# Editing a minibinder against Sphingomonas DNA polymerase beta

The site considered here, on DNA polymerase beta from Sphingomonas, poses a problem of mixed chemistry. Along a largely helical stretch, leucine, alanine and valine side chains lie among acidic and polar ones. A binder must cover the nonpolar surface without stranding charged groups away from water or a partner. All structures and outcomes below are computational predictions for the interface, not measurements.

Target sequence: MAGAMRASASPPRPLEFLRAHGYFSPMTREEVLRRLKSFERPLRLEGIRALYLFGSVARGEAGPDSDVDLLFDLGDAPHFSLLDQADIQVRLSDALGLNVDFVPRSALRPRVRERVEPEMVRVF

Starting minibinder, 65 residues: SFYNRAFLNALVRIIREFKKLPISREKYRKELKKIAEEFLKEYKNGGEITEELFEKAKKRLKELQ

In silico complex, binder last:
Amino acid sequence: MAGAMRASASPPRPLEFLRAHGYFSPMTREEVLRRLKSFERPLRLEGIRALYLFGSVARGEAGPDSDVDLLFDLGDAPHFSLLDQADIQVRLSDALGLNVDFVPRSALRPRVRERVEPEMVRVF
Amino acid sequence: SFYNRAFLNALVRIIREFKKLPISREKYRKELKKIAEEFLKEYKNGGEITEELFEKAKKRLKELQ
């Protein structure tokens, strides 16, 4: 008992512990959308004009280990590089605690595009 | 495009290695850019992003310490 009451001086418990003991629900589609919307301003400043969610999270079928599948459109960003894309992908993944796939919408093959566009949800 | 995925994955792997290092953000940006340029050069020369190229980049990162 005394040791638990002294936890005020300890760092917060790790996320894995909280999930295992029922303190943390799996991220829903709506929570993912909310978290992603909080990135709108910094992403627009970096040249992202639009962001879309697709895949299992967008369909409401995500499990605990599902990836977050994102599409983006570039605005007027002539210096945007694959390094910028990789850096954003890592930052979003870290912020969500999930693997993120962050791909330009223009990169979709026609067959994939036909499958994705009916289900995708615009984040901004 | 569809096929910069291997190149993107290599960049993500390198970014993850940089995050393990206690270096300044300025040094991080500078060195990451150099590695990305080397990967791009090898890719444009018809090369693949190989484990050998990745290990070469990791060795360079260790030299930053």

At the outset, the binder's first helix lays F7, L8, L11, V12 and I15 along a target strip formed by L82, L83, A86 and V90. Binder R16 and K19 pair with target D94, and binder R5 with target D101. From the second helix, L32 and A36 touch target L83. Each mutant is built on, and compared with, the best design so far, called the current lead. Edits always refer to the binder.

## N4W, R5K and V12L

Should N4W, R5K and V12L be adopted, the target is predicted to be held far more weakly. In the starting design, binder N4 has no steady contact, R5 forms its salt bridge, and V12 rests against target A86 and V90. The mutant cannot be placed reliably, so its contacts are unknown. Leucine branches further from the backbone than valine and may fit poorly, but any of these edits could be responsible.

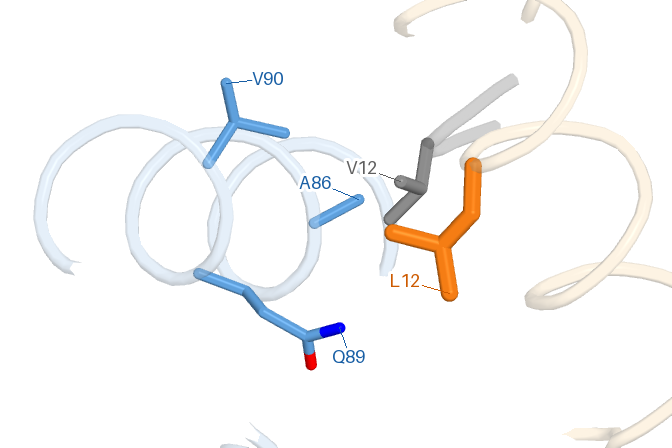
V12L beside target A86, Q89 and V90, with the old side chain gray, the new one orange and target residues blue, as in all close-ups. The close-ups each come from a single predicted structure, whose polar contacts are dashed; only those that persist from model to model count as bonds in the text.

## V12I, Y28Q and R29Y

With V12I, Y28Q and R29Y in place, the binder is predicted to outperform the current lead. Isoleucine keeps valine's branching and its contacts with target A86 and V90, while extending to Q89. On the second helix, Q28 gives up tyrosine's hydrogen bond to target D87. Y29, replacing an unengaged arginine, lies against target L83 and hydrogen-bonds to D84.

Binder I15 also gains target L83, whereas L11 loses target A86 and R16 its hydrogen bond to target S93. Better nonpolar coverage plausibly outweighs these losses. All three edits are carried forward.

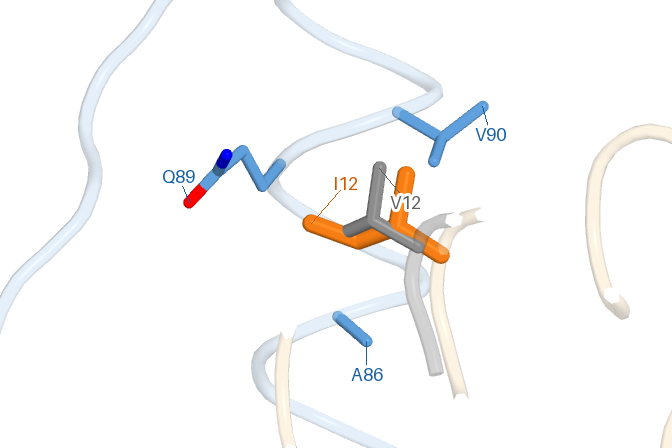
V12I beside target A86, Q89 and V90.

## R5K, I15G and K19D

The R5K, I15G and K19D mutant is expected to bind the target far worse, and it finds no dependable orientation. In the current lead, binder I15 spans target L83, A86, D87 and V90. Glycine would remove that cover and could loosen the helix. Aspartate at binder position 19 would face target D94 with a like charge, probably a harsher change than R5K, which stays positive.

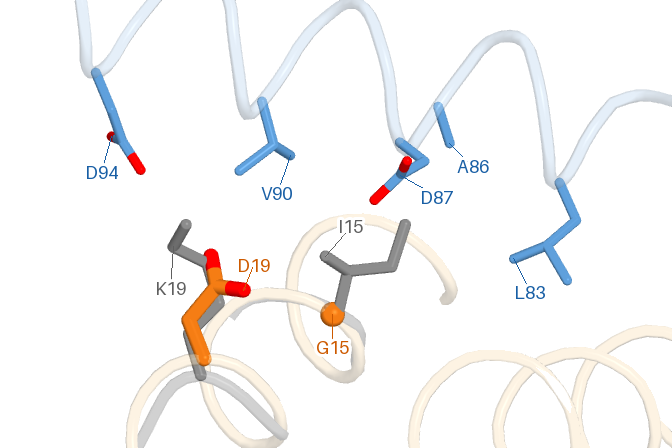
I15G and K19D laid onto the earlier design's pose, with target L83, A86, D87, V90 and D94.

## L8K, L11I and R16G

L8K, L11I and R16G together likely make a far poorer binder than the current lead, and no trustworthy complex emerges. Lysine brings charge to where binder L8 meets target Q85 and A86. Isoleucine reshapes the side chain touching target L82 and L83, and glycine removes the arginine that reaches target V90 and D94. Each could contribute.

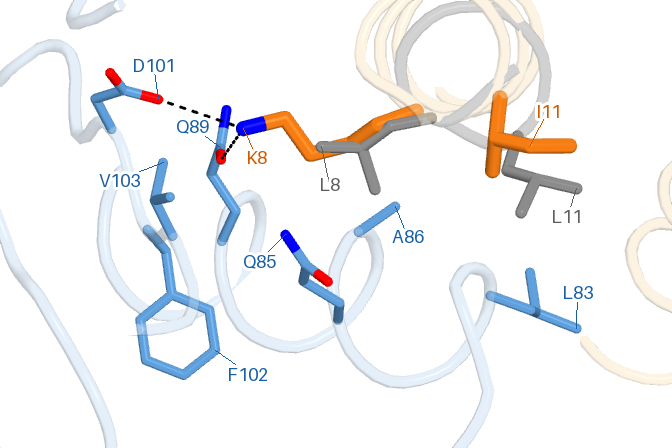
L8K and L11I near target L83, Q85, A86, Q89 and D101.

## N4E, L8V and A36E

Introduced into this binder, N4E, L8V and A36E are a predicted improvement for binding. Binder E4 settles against target L82, which asparagine only grazed. The smaller V8 keeps target A86 and exchanges Q85 for L82. E36 retains alanine's contact with target L83 and adds a hydrogen bond to its backbone, suggesting that glutamate serves through both its carbon stem and its carboxylate.

Binder K33 gains a hydrogen bond to target S81, while F2 and Y3 lose contact with target L82 and A107, respectively. The edits share the credit and enter the current lead together.

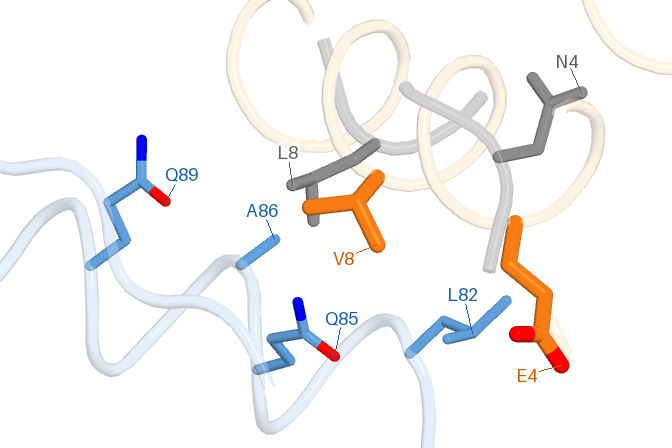
L8V and N4E beside target L82, Q85, A86 and Q89.

## L11I, I12Y and E36D

For L11I, I12Y and E36D, computed affinity falls far below that of the current lead, and the binding geometry is unresolved. Tyrosine may be too bulky for the space binder I12 fills over target A86, Q89 and V90. Aspartate may be too short to reach the backbone of target L83, and L11I again alters the shape presented to target L82 and L83.

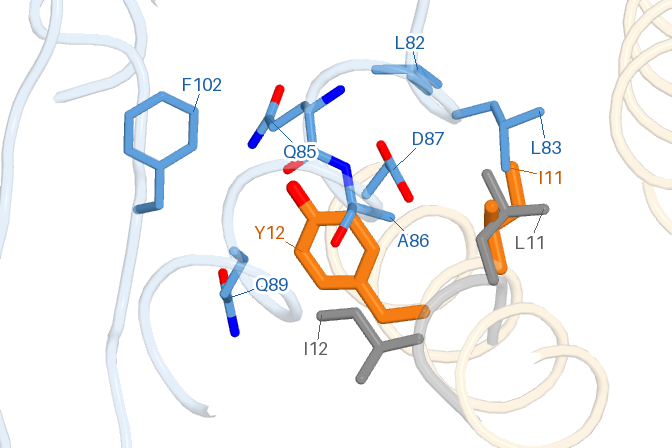
I12Y and L11I laid onto the earlier design's pose, near target L82, L83, A86 and Q89.

## V8D and E36Q

Should V8D and E36Q be adopted, the modelled hold on the target becomes much weaker, with no settled arrangement of the chains. Aspartate would put a carboxylate against nonpolar target L82 and A86, a likely desolvation cost. Glutamine keeps glutamate's length beside target L83 but loses its charge, an effect that cannot be separated here.

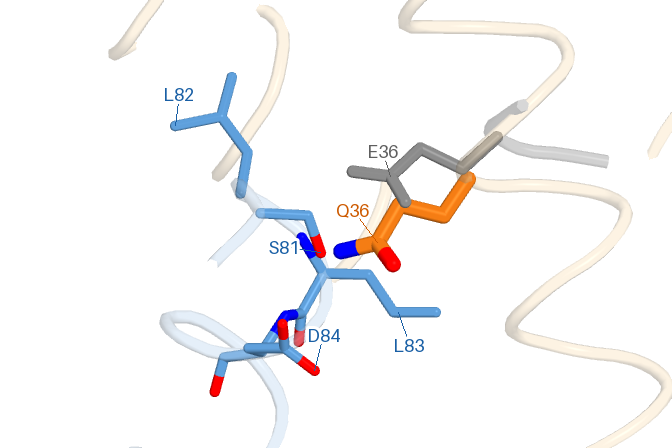
E36Q laid onto the earlier design's pose, beside target S81, L82, L83 and D84.

## P22N and I23V

With P22N and I23V in place, the binder roughly matches the current lead in predicted binding. Both positions lie in a loop and make no steady target contact before or after. Binder R25 loses its packing against target R91, and binder K33 its hydrogen bond to target S81, at no evident cost. The edits are not retained.

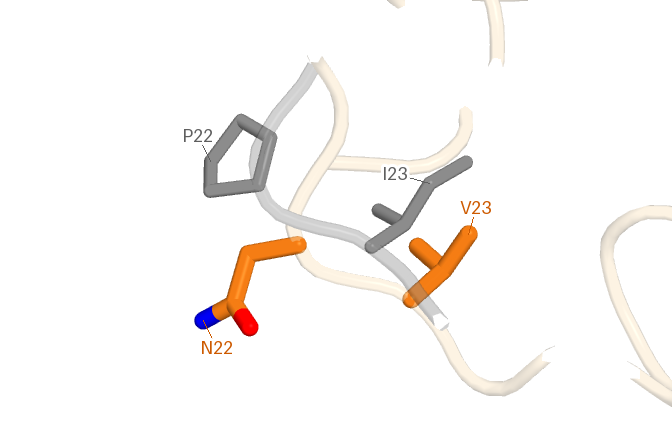
P22N and I23V, with no target residue close enough to be drawn.

## L11F, I12F and L32V

The L11F, I12F and L32V mutant is computed to bind much worse and cannot be positioned with confidence. Aromatic rings replace aliphatic side chains facing target L82, L83, A86 and V90, while valine shortens the binder residue that touches L83 from the second helix. All remain hydrophobic, which suggests that shape matters as well as nonpolar character.

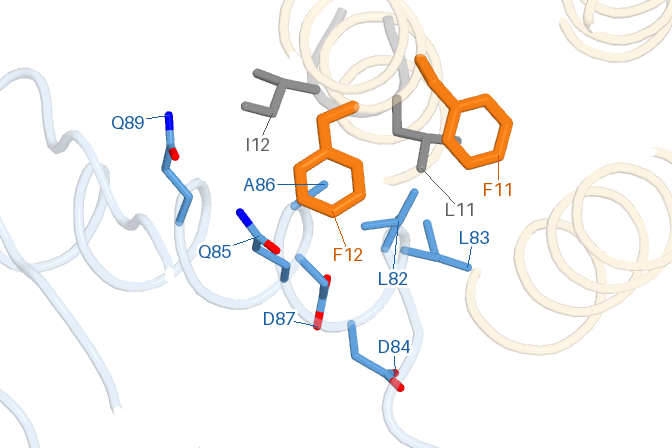
I12F and L11F laid onto the earlier design's pose, near target L82, L83, A86 and Q89.

## E4D, V8Y and A57G

E4D, V8Y and A57G likely yield a poorer binder than the current lead. Binder Y8 keeps target L82 and A86, adds Q85 and hydrogen-bonds to Q89. The shorter D4, however, loses target L82, and the links from binder R5 to target D101 and binder K33 to target S81 disappear. G57 has no target contact but may destabilize the third helix. A richer set of contacts at one position does not ensure a better design.

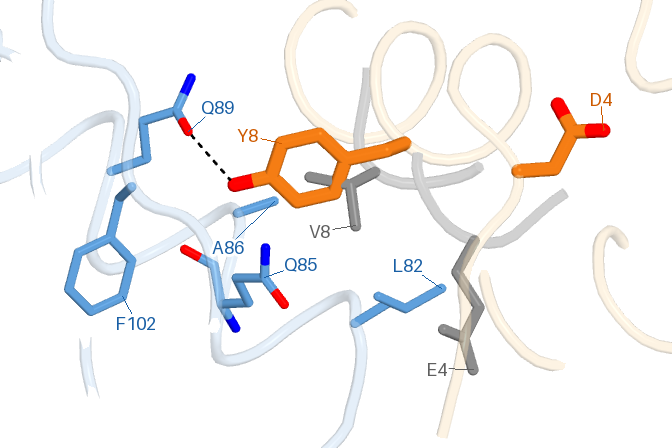
V8Y and E4D near target L82, Q85, A86, Q89 and F102.

## V8L, I12L and E36K

Introduced together, V8L, I12L and E36K are a large predicted setback, leaving no credible bound structure. Leucine at binder position 8 was accommodated in earlier designs, so suspicion falls more on the other edits. I12L changes the branching over target A86 and V90, and lysine cannot accept the backbone hydrogen bond from target L83 that glutamate presumably does.

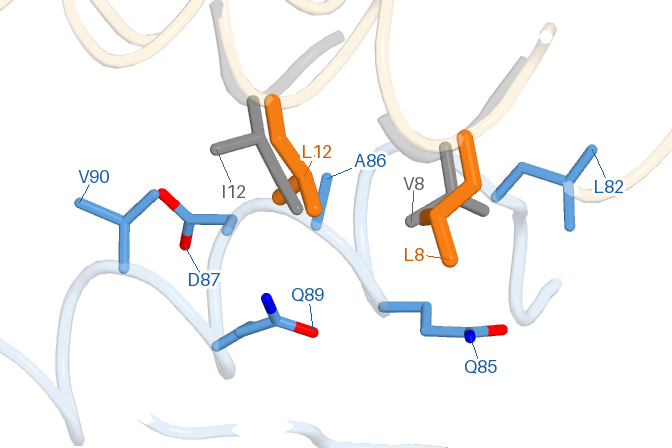
V8L and I12L laid onto the earlier design's pose, near target L82, A86, Q89 and V90.

## R5I, L11I and E36S

For R5I, L11I and E36S, predicted affinity is greatly diminished relative to the current lead. Binder I5 has no link to target D101, and I11 touches target A86 in place of L82 and L83. S36 only brushes target L83, without the backbone hydrogen bond. Binder I15 also loses L83, and R25 loses target D87 and R91. The withdrawal from target L83 is a plausible common cause.

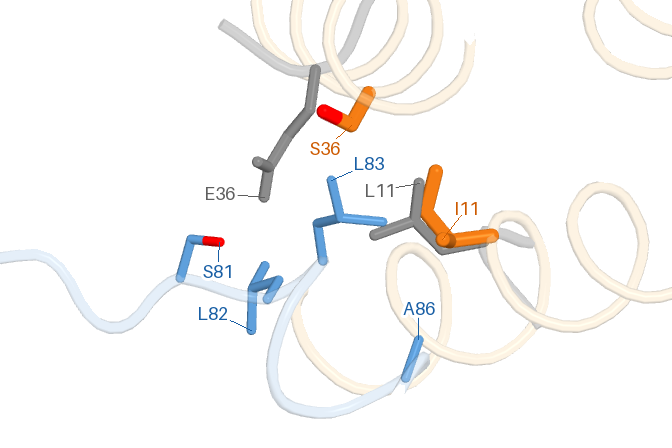
L11I and E36S near target S81, L82, L83 and A86.

## A6V and K19Q

Should A6V and K19Q be adopted, the target is expected to be held about equally tightly. Binder position 6 stays out of contact, Q19 replaces the salt bridge to target D94 with a hydrogen bond, and R25 loses its packing against target R91. A neutral polar partner appears sufficient here, perhaps because binder R16 still pairs with D94. The current lead is unchanged.

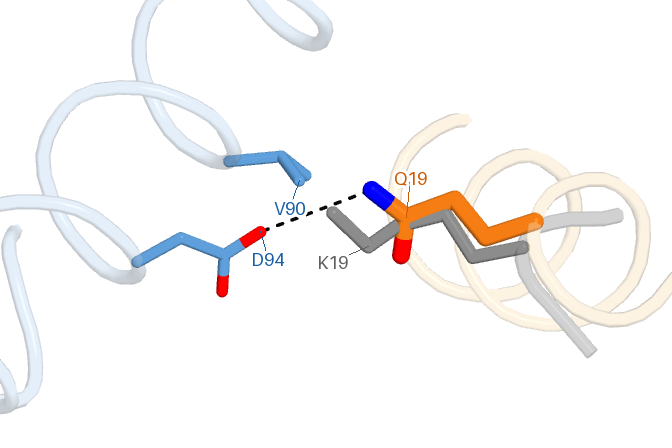
K19Q beside target V90 and D94.

## E4L, V8N and K19F

With E4L, V8N and K19F in place, the binder is predicted to underperform the current lead severely, and its placement is uncertain. Leucine replaces the glutamate touching target L82. Asparagine brings an amide to nonpolar target L82 and A86, while phenylalanine offers acidic D94 neither charge nor a hydrogen bond. These last two mismatches are the likelier causes.

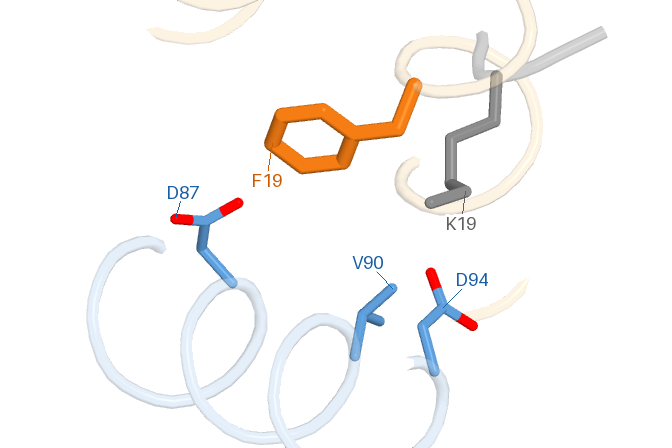
K19F laid onto the earlier design's pose, beside target D87, V90 and D94.

## L11G and E36M

The L11G and E36M mutant is modelled as binding far worse. Binder G11 abandons target L82 and L83 and scarcely reaches A86. M36 still touches target L83 but no longer hydrogen-bonds to its backbone. Binder Y29 gains a hydrogen bond to the target D84 backbone, while R25 leaves target R91 and K33 leaves target S81. Lost cover over the target leucines probably matters, although the missing carboxylate may too.

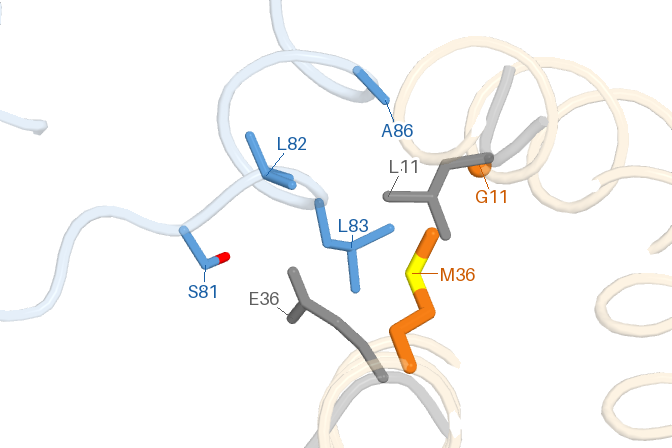
E36M and L11G near target S81, L82, L83 and A86.

## L11F, R25N and E36L

L11F, R25N and E36L likely give a much poorer binder than the current lead, with no reliable docked position. Phenylalanine may crowd target L82 and L83, and leucine's side chain cannot hydrogen-bond to the L83 backbone. Asparagine would relieve binder R25's proximity to the like charge of target R91, but also remove its salt bridge with target D87.

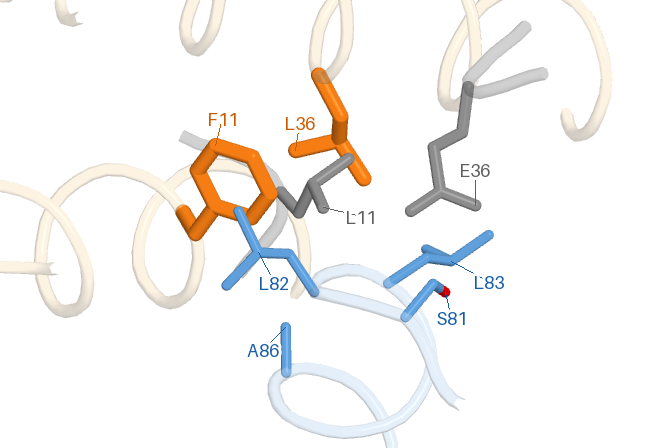
L11F and E36L near target S81, L82, L83 and A86.

## R5L, F7Y and I15K

Introduced into this binder, R5L, F7Y and I15K are a major setback for computed binding, and no convincing complex results. Leucine cannot pair with target D101, and tyrosine adds a hydroxyl to the ring touching target L82. Lysine at binder position 15 might reach target D87, but would bring charge among nonpolar L83, A86 and V90, possibly the greatest penalty.

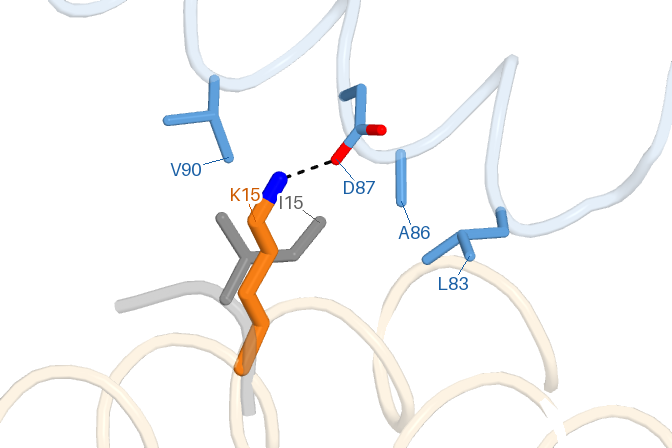
I15K beside target L83, A86, D87 and V90.

## K44R and N45G

For K44R and N45G, predicted affinity improves over the current lead. Neither loop position contacts the target steadily before or after, and binder R5 loses its salt bridge to target D101, so the contacts do not explain the gain. Glycine might ease the turn, but this is conjecture. Both edits are carried forward.

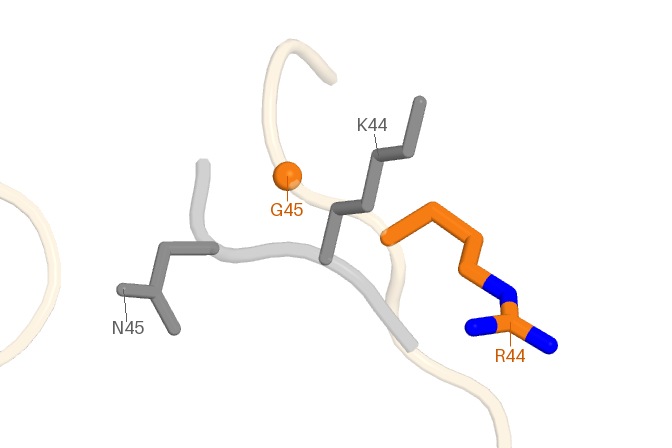
K44R and N45G, with no target residue close enough to be drawn.

## The resulting design

The best design overall combines N4E, L8V, V12I, Y28Q, R29Y, A36E, K44R and N45G. It is predicted to bind far better than the starting design, through a confidently modelled interface.

Final sequence: SFYERAFVNALIRIIREFKKLPISREKQYKELKKIEEEFLKEYRGGGEITEELFEKAKKRLKELQ

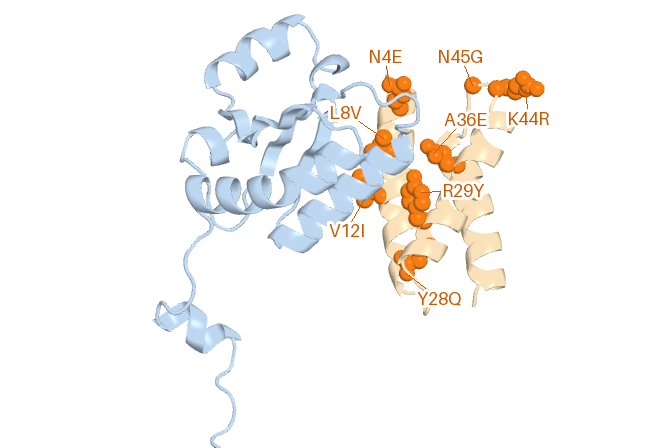
The whole final complex, with the target pale blue, the binder pale orange and side chains that differ from the start as orange spheres.

## What this target asks of a binder

The predictions favor close nonpolar coverage of target L82, L83, A86 and V90. On the binder's first helix, this means phenylalanine at 7, a compact valine at 8, leucine at 11 and isoleucine at 12 and 15, with E4 also reaching target L82. The second helix surrounds target L83 with Y29, L32, K33 and E36. Glutamate suits position 36, where it hydrogen-bonds to the L83 backbone and, in the final model, to target S81.

Around this core, the models favor polar partners for the target's acids: binder R16 and a lysine or glutamine at 19 for D94, R25 for D87, and Y29 for D84. The salt bridge to target D101 appears dispensable.

The predictions disfavor charged or small polar residues at binder position 8, leucine or aromatic rings at 12, glycine or lysine at 15, an acid or phenylalanine at 19, and every tested replacement of L11 or E36. Because these edits always came in combination, the cautions describe recurring or chemically plausible liabilities rather than isolated effects.